Changing a nanobody against a DUF4371 domain

A proline flanked by a leucine and an aspartate marks one loop of this site, which also takes in strands bearing both hydrophobic and acidic side chains, and part of a helix. The target is a DUF4371 domain-containing protein from Polyphaga, possibly just one domain of it, and the binder is a nanobody. All structures and binding effects here, however plausible, are computed rather than measured.

Target: MSSDIESFLCNYLQTTHFSIQLDESTLPDNAALLLAYVRFIMNQEINEELLFARTLITDTKGESIFHVLKDYFIEKAIPLSNIISVATDGVPAMVGRYRGFISYLKQNVSGVLAIHCVIHR

Starting nanobody: EVQLQESGGGLVQAGGSLRLSCAASGSSIRGSILGWYRQAPGKQREVVAVILPNDEAYYVDSVKGRFTISRDNAKNTVYLQMNSLKPEDTAVYYCNVKSARRSSGEEWGKGTLVTVSS

This is the structural model for those sequences.
Amino acid sequence: MSSDIESFLCNYLQTTHFSIQLDESTLPDNAALLLAYVRFIMNQEINEELLFARTLITDTKGESIFHVLKDYFIEKAIPLSNIISVATDGVPAMVGRYRGFISYLKQNVSGVLAIHCVIHR
Amino acid sequence: EVQLQESGGGLVQAGGSLRLSCAASGSSIRGSILGWYRQAPGKQREVVAVILPNDEAYYVDSVKGRFTISRDNAKNTVYLQMNSLKPEDTAVYYCNVKSARRSSGEEWGKGTLVTVSS
Repeated sequence: MSSDIESFLCNYLQTTHFSIQLDESTLPDNAALLLAYVRFIMNQEINEELLFARTLITDTKGESIFHVLKDYFIEKAIPLSNIISVATDGVPAMVGRYRGFISYLKQNVSGVLAIHCVIHR
Repeated sequence: EVQLQESGGGLVQAGGSLRLSCAASGSSIRGSILGWYRQAPGKQREVVAVILPNDEAYYVDSVKGRFTISRDNAKNTVYLQMNSLKPEDTAVYYCNVKSARRSSGEEWGKGTLVTVSS
């Protein structure tokens, strides 16, 4: 995302509630890329944008995925509490009871809704 | 929805260079993740290079230092500059776009053949 578009989006997300969808993509040499898309309302319309794409340097476990998200939100000054729902695929790294990404997110964001999406795999 | 058309493939001798282009139409590639993939005869399609919306680029080890992926949002085009070509680079090359909107999905070009002779 260009810095002008990313800066505008991040500033807006600092003060509004939004939904986030996470996906993983394969980079060359089997490196993994975490994709985060946001859905939000602006000017009474639903908008959807790629918020970030960041590499998973250490591993692809749920805790590592959560820390990449948290670090991005801290860096851009976006409160994690602004997330109202999260959609992921149903793989154990995302939905595992104790080690899944959703478990870590729920420990940090009270009342967040978790949605399992299988349509786009 | 995005439609992709590759060009620039052909026959080249080892050590030579080619520049592949992938023109997109239907929607802007701004904010999208773009990639080049290749498929040699009898093998599975493999990723060659990926460029992120912030212009960070990633390459498979076998092409690092020889290939460069780039984008021109104004021309709605992604490029692959291929230098110091080797016979093992022979393949059909495909461009790929992963849309800035996940609901728009992923699209592939039809491919362009690159043949590197020894």

Numbering runs sequentially along each chain, not by an antibody scheme. Each candidate is made from and compared with the reference, the best design so far.

The first candidate changes tyrosine 58 to histidine in CDR2, where the tyrosine rests against the target's Leu27, Pro28 and Thr55. It scores above the starting design and becomes the reference. His58 keeps the Leu27 and Pro28 contacts and hydrogen bonds to the target's Asp29, while the binder's Asp61 loses both a backbone hydrogen bond to Asp29 and its uncomfortable closeness to that like charge. A small polar ring seems to suit a loop that is part hydrophobic, part acidic.

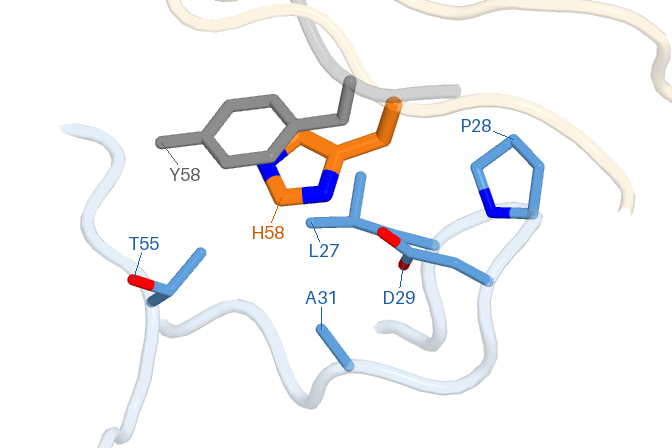
Tyrosine 58 to histidine near the target's Leu27, Pro28 and Asp29, with the old side chain gray, the new one orange and target residues blue. Here and below, any dashes link polar atoms that lie close in one sampled model; the text follows the consensus of the predictions, so the two can differ.

Three changes come together next: valine 50 to arginine in CDR2, and arginine 101 to leucine and serine 103 to threonine in CDR3. On the target, the valine lies against Leu27 and Pro28, the arginine forms a salt bridge with Glu49, and the serine grazes Glu48. Computed binding goes down. Arg50 meets the same loop residues, Leu101 contacts Glu48, and Thr103 has no lasting partner. Placing a charge against hydrophobic groups may be costly, but no single change can be blamed.

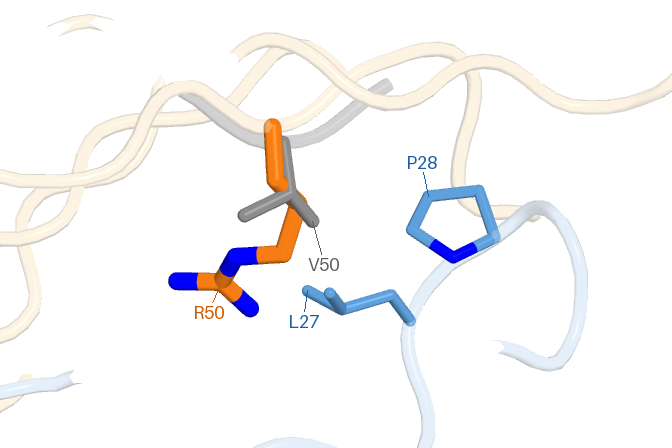
Valine 50 to arginine beside the target's Leu27 and Pro28.

Changing leucine 52 to lysine replaces a CDR2 side chain that nestles against the target's Leu33. This is predicted to be severely damaging. No reliable binding arrangement emerges, so new contacts cannot be read. Presumably this hydrophobic spot cannot compensate a charged amine for the water it would lose.

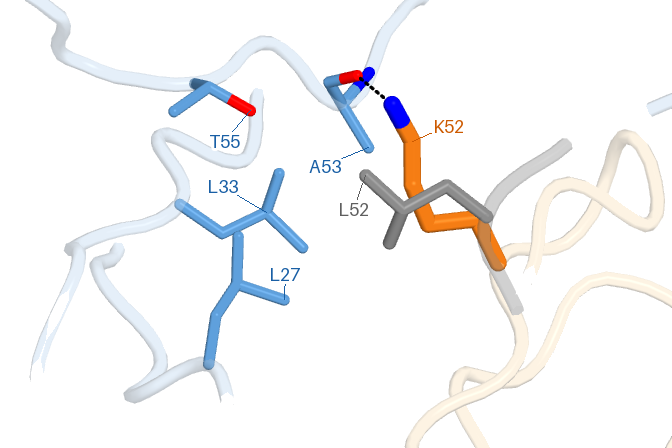
Leucine 52 to lysine, with the target's Leu27, Leu33, Ala53 and Thr55.

In CDR2, tyrosine 59 to methionine alters a residue that only brushes the target's Pro28 and Asp29. The candidate scores level with the reference and is not kept. Methionine is equally peripheral, suggesting that the ring contributes little, and new contacts from the binder's Arg102 to the target's Tyr37 and Glu48 bring no evident gain.

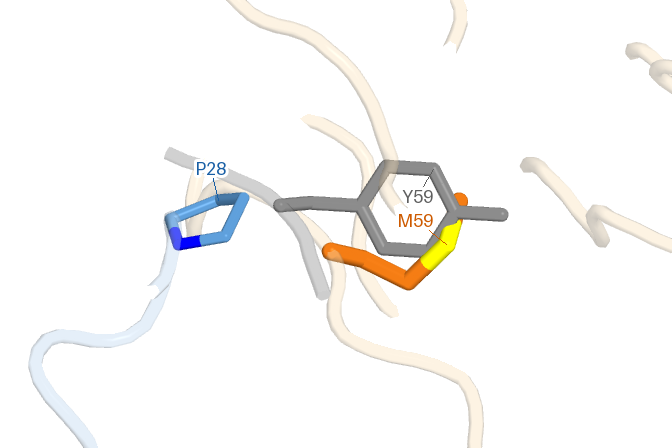
Tyrosine 59 to methionine near the target's Pro28.

Another CDR2 candidate changes glutamate 56 to leucine, at a position in faint contact with the target's Thr55. Computed binding goes down sharply. Leu56 finds no consistent partner, while the binder's Arg102 picks up the target's Glu48. A polar group may be needed beside the threonine, though so faint a contact hardly explains so large a loss.

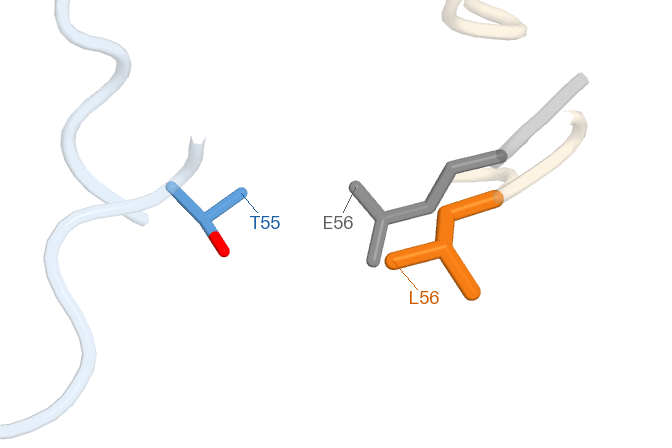
Glutamate 56 to leucine near the target's Thr55.

With proline 53 to alanine, CDR2 gives up a ring that leans on the target's Met1. The result scores below the reference. Ala53 makes no lasting contact, and in CDR1, Arg30 and Ile33 let go of the target's Ile5 and Leu50, respectively. Proline restricts the backbone, so it may help position the neighboring loop as well as its own.

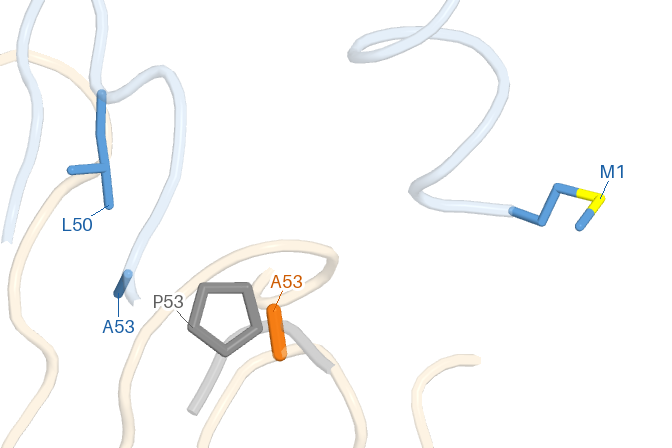
Proline 53 to alanine, with the target's Met1, Leu50 and Ala53.

Arginine 101 to lysine keeps the positive charge of the CDR3 residue paired with the target's Glu49. The change is predicted to be tolerated, and the reference stays. Lys101 loses the salt bridge and only skims the target's Glu48, while the binder's Arg102 gains contact with the target's Tyr37. That particular bridge appears dispensable here.

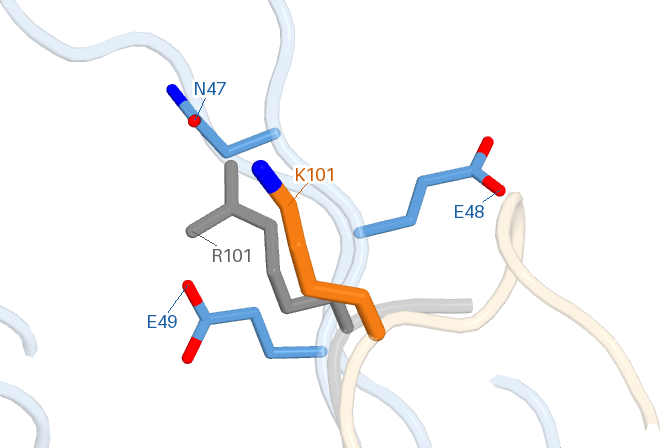
Arginine 101 to lysine, with the target's Asn47, Glu48 and Glu49.

Serine 103 to glycine removes a CDR3 side chain at the fringe of the target's Glu48. Computed binding holds about steady, and the change is set aside. Gly103 has no regular contact, and the serine probably offered little to lose.

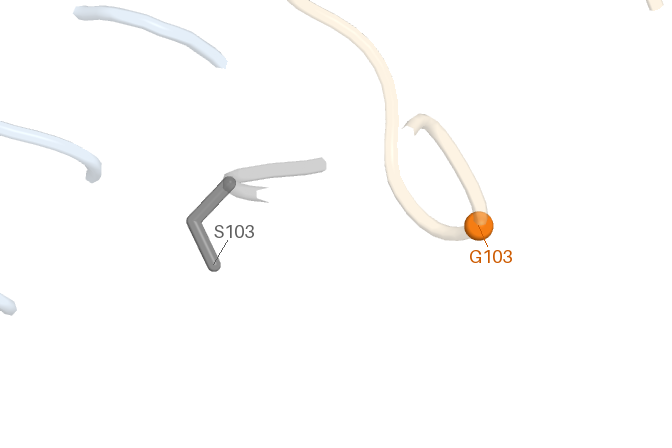
Serine 103 to glycine, with the old binder laid onto the new pose and no target residue near enough to draw.

The next candidate combines leucine 52 to phenylalanine, tyrosine 59 to lysine and serine 103 to glycine. The leucine sits on the target's Leu33, the tyrosine brushes its Pro28 and Asp29, and the serine grazes its Glu48. This scores far below the reference, with no dependable model of the complex. Since Gly103 alone is tolerated, suspicion falls on the other changes. An aromatic ring may be too bulky at position 52, but Lys59 cannot be cleared.

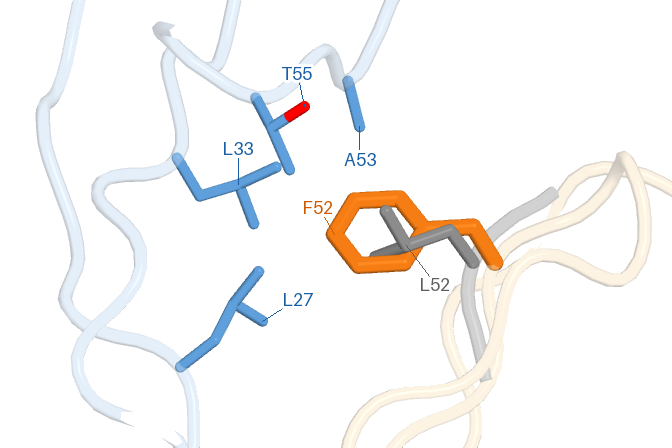
Leucine 52 to phenylalanine, laid onto the earlier design's pose, with the target's Leu27, Leu33, Ala53 and Thr55.

Glycine 31 to leucine in CDR1 then comes with arginine 102 to glycine and serine 103 to proline in CDR3. The glycine lightly touches the target's Met1, Ser2 and Leu50, and the other two lightly touch its Glu48. Computed binding goes up, and this becomes the reference. Leu31 settles against Ile5 and Glu6 of the target's helix, as the binder's Arg30 leaves Ile5. Gly102 and Pro103 make no lasting contacts, but CDR3 engages differently: Ser99 forms a backbone hydrogen bond with the target's Leu50, and Arg101 trades the target's Glu49 for a salt bridge with Asp23 and contact with Gln21. Both added hydrophobic cover and a reshaped loop may contribute.

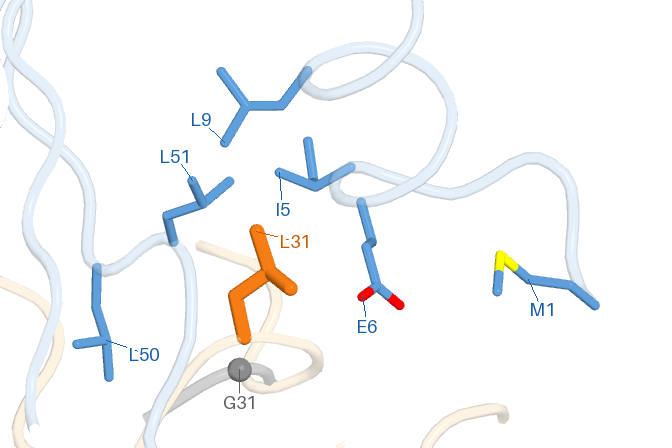
Glycine 31 to leucine, with the target's Met1, Ile5, Glu6, Leu9, Leu50 and Leu51.

Isoleucine 33 to valine shortens a CDR1 side chain resting on the target's Leu50 and Ala53. The score is about even, so isoleucine stays. Val33 only just reaches these residues and the target's Leu35, while the binder's Arg30 regains the target's Ile5. A slightly smaller branched hydrophobe seems sufficient.

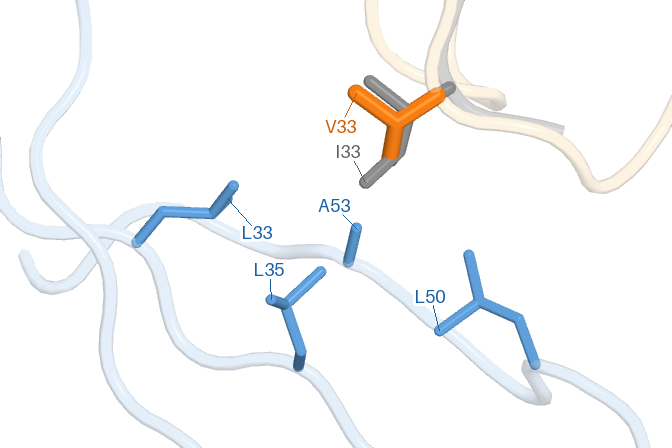
Isoleucine 33 to valine, with the target's Leu33, Leu35, Leu50 and Ala53.

Glutamate 56 to histidine replaces a side chain that now hydrogen bonds to the target's Thr55. The change is predicted to be very damaging. His56 holds no contact, the binder's Leu31 leaves the helix, and its Ser99 loses the backbone bond, despite new contacts with the target's Leu35 and Pro28. With both leucine and histidine faring badly, glutamate's reach or charge probably matters, beyond polarity alone.

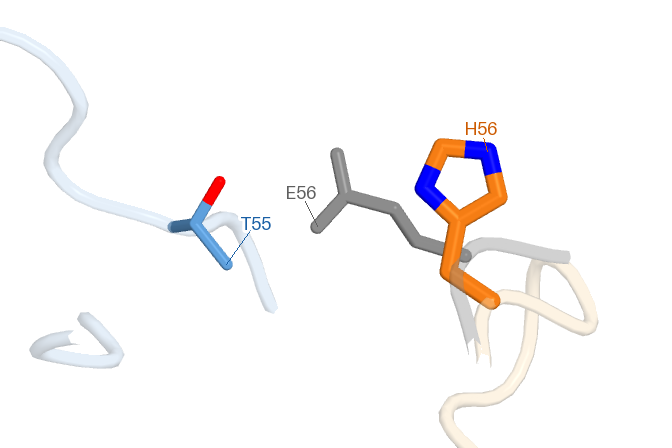
Glutamate 56 to histidine near the target's Thr55.

In CDR1, arginine 30 to serine removes a residue that lies against the target's Asp4 and forms a salt bridge with it. Computed binding is essentially unchanged, and the arginine remains. Ser30 merely skims the target's Ile5. The bridge may be worth little because water competes well for charges at an interface's edge.

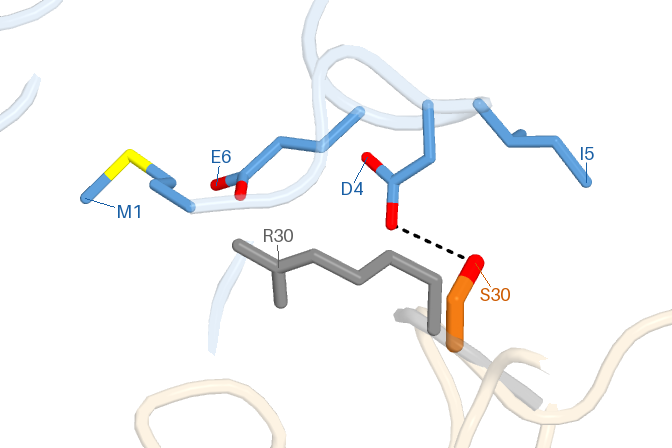
Arginine 30 to serine, with the target's Met1, Asp4, Ile5 and Glu6.

Histidine 58 to threonine takes away the ring that contacts the target's Leu27 and hydrogen bonds to its Asp29. The candidate scores far below the reference. The nanobody adopts a different pose, with Thr58 against the target's Pro28. Threonine is likely too short to serve both Leu27 and Asp29, although the new pose makes a local explanation uncertain.

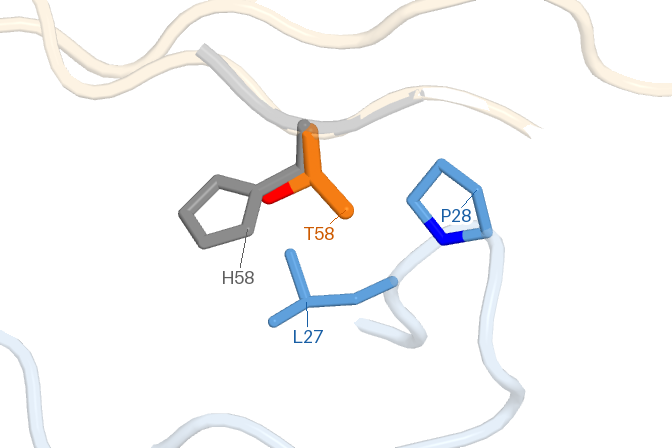
Histidine 58 to threonine, with the old binder laid onto the new pose, near the target's Leu27 and Pro28.

Aspartate 55 to glycine in CDR2 accompanies serine 99 to arginine and alanine 100 to glycine in CDR3. The aspartate has no regular partner, the serine bonds backbone to backbone with the target's Leu50, and the alanine grazes the target's Tyr37 and Glu48. The set is predicted to be advantageous and becomes the reference. Arg99 keeps the backbone bond and adds a salt bridge to the target's Glu49, and Arg30 returns to the target's Ile5. Gly55 stays clear and Gly100 brushes the target's Tyr37. The new bridge is an appealing explanation, as is shedding a negative charge against an acidic site, but neither is isolated.

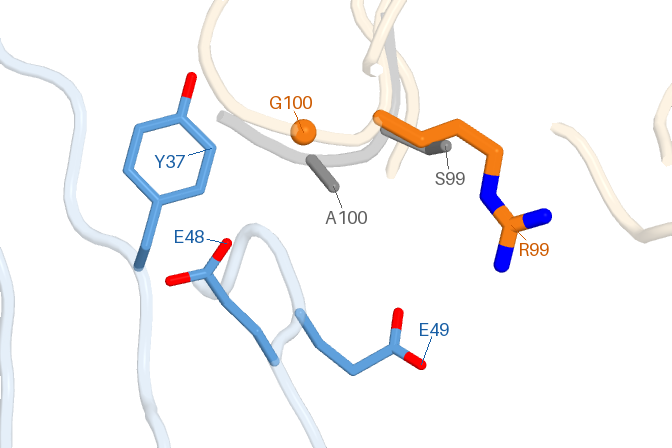
Serine 99 to arginine and alanine 100 to glycine, with the target's Tyr37, Glu48 and Glu49.

Another candidate joins leucine 31 to asparagine, asparagine 54 to aspartate and histidine 58 to tyrosine. On the target, the leucine covers Ile5 and Glu6, the asparagine skims Arg54, and the histidine holds Leu27 and Asp29. Computed binding goes down steeply. In a shifted pose, Asn31 keeps the target's Ile5 and hydrogen bonds to Glu49 and the Leu50 backbone, Asp54 grazes Met1, and Tyr58 lies on Leu27 and Pro28. The hydrogen bonds to the target's Asp29 and Thr55 are gone. New polar contacts apparently cannot replace them, though the changes share the blame.

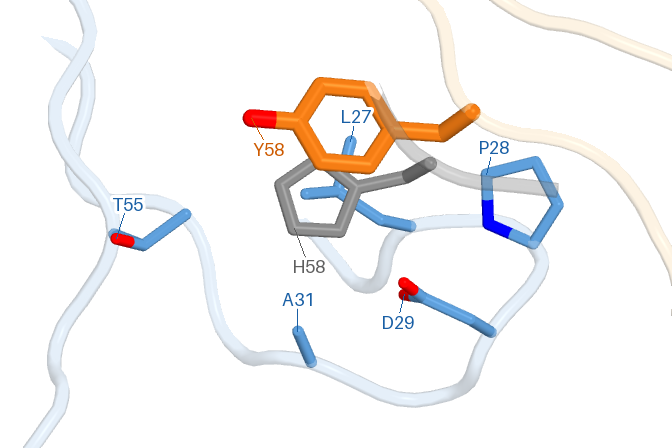
Histidine 58 to tyrosine, with the target's Leu27, Pro28, Asp29, Ala31 and Thr55.

Isoleucine 33 to valine returns in the current reference, where the isoleucine still rests on the target's Leu50 and Ala53. It is again predicted to be tolerated and is not kept. Val33 touches these residues and the target's Leu35 only lightly, and the Gly100 backbone gains a hydrogen bond to the target's Tyr37. Once more, the extra carbon seems to matter little.

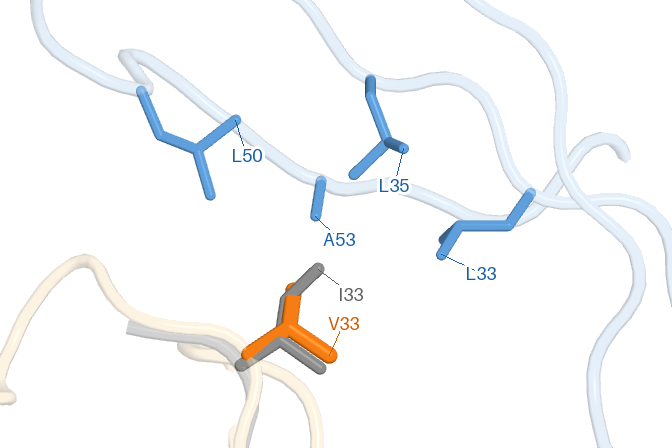
Isoleucine 33 to valine in the later reference, with the target's Leu33, Leu35, Leu50 and Ala53.

The best design overall carries Leu31, Gly55, His58, Arg99, Gly100, Gly102 and Pro103. It scores far above the start, and its interface is predicted with confidence.

Final nanobody: EVQLQESGGGLVQAGGSLRLSCAASGSSIRLSILGWYRQAPGKQREVVAVILPNGEAHYVDSVKGRFTISRDNAKNTVYLQMNSLKPEDTAVYYCNVKRGRGPSGEEWGKGTLVTVSS

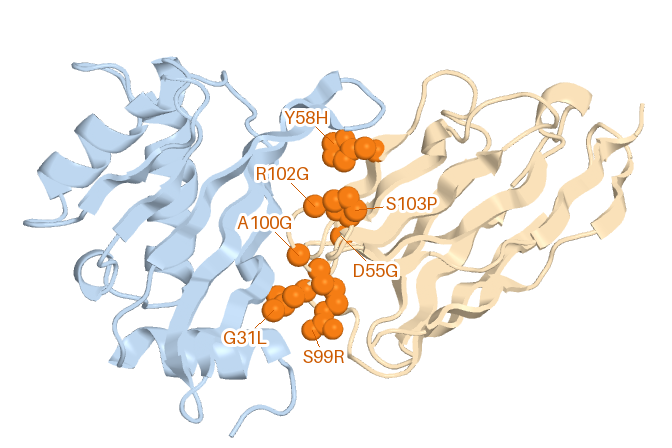
The whole final complex, with the target pale blue, the binder pale orange and side chains that differ from the start as orange spheres.

The predictions favor a binder that covers the target's Leu27 and Pro28 with valines at 47 and 50, and reaches its Asp29 with histidine at 58. CDR2 also does best with leucine at 52 against the target's Leu33, proline at 53, and glutamate at 56 beside the target's Thr55. In CDR1, isoleucine or valine at 33 suits the target's Leu50 and Ala53, and leucine at 31 covers the helix. In CDR3, arginines at 99 and 101 meet the target's Glu49 and Asp23, with a backbone bond to its Leu50, though the gains involving positions 31 and 99 come only from combined changes.

Positions 30, 59 and 103 accept some substitution. The predictions argue against lysine at 52, alanine at 53, leucine or histidine at 56 and threonine at 58, and less certainly against arginine at 50 or an aromatic ring at 52.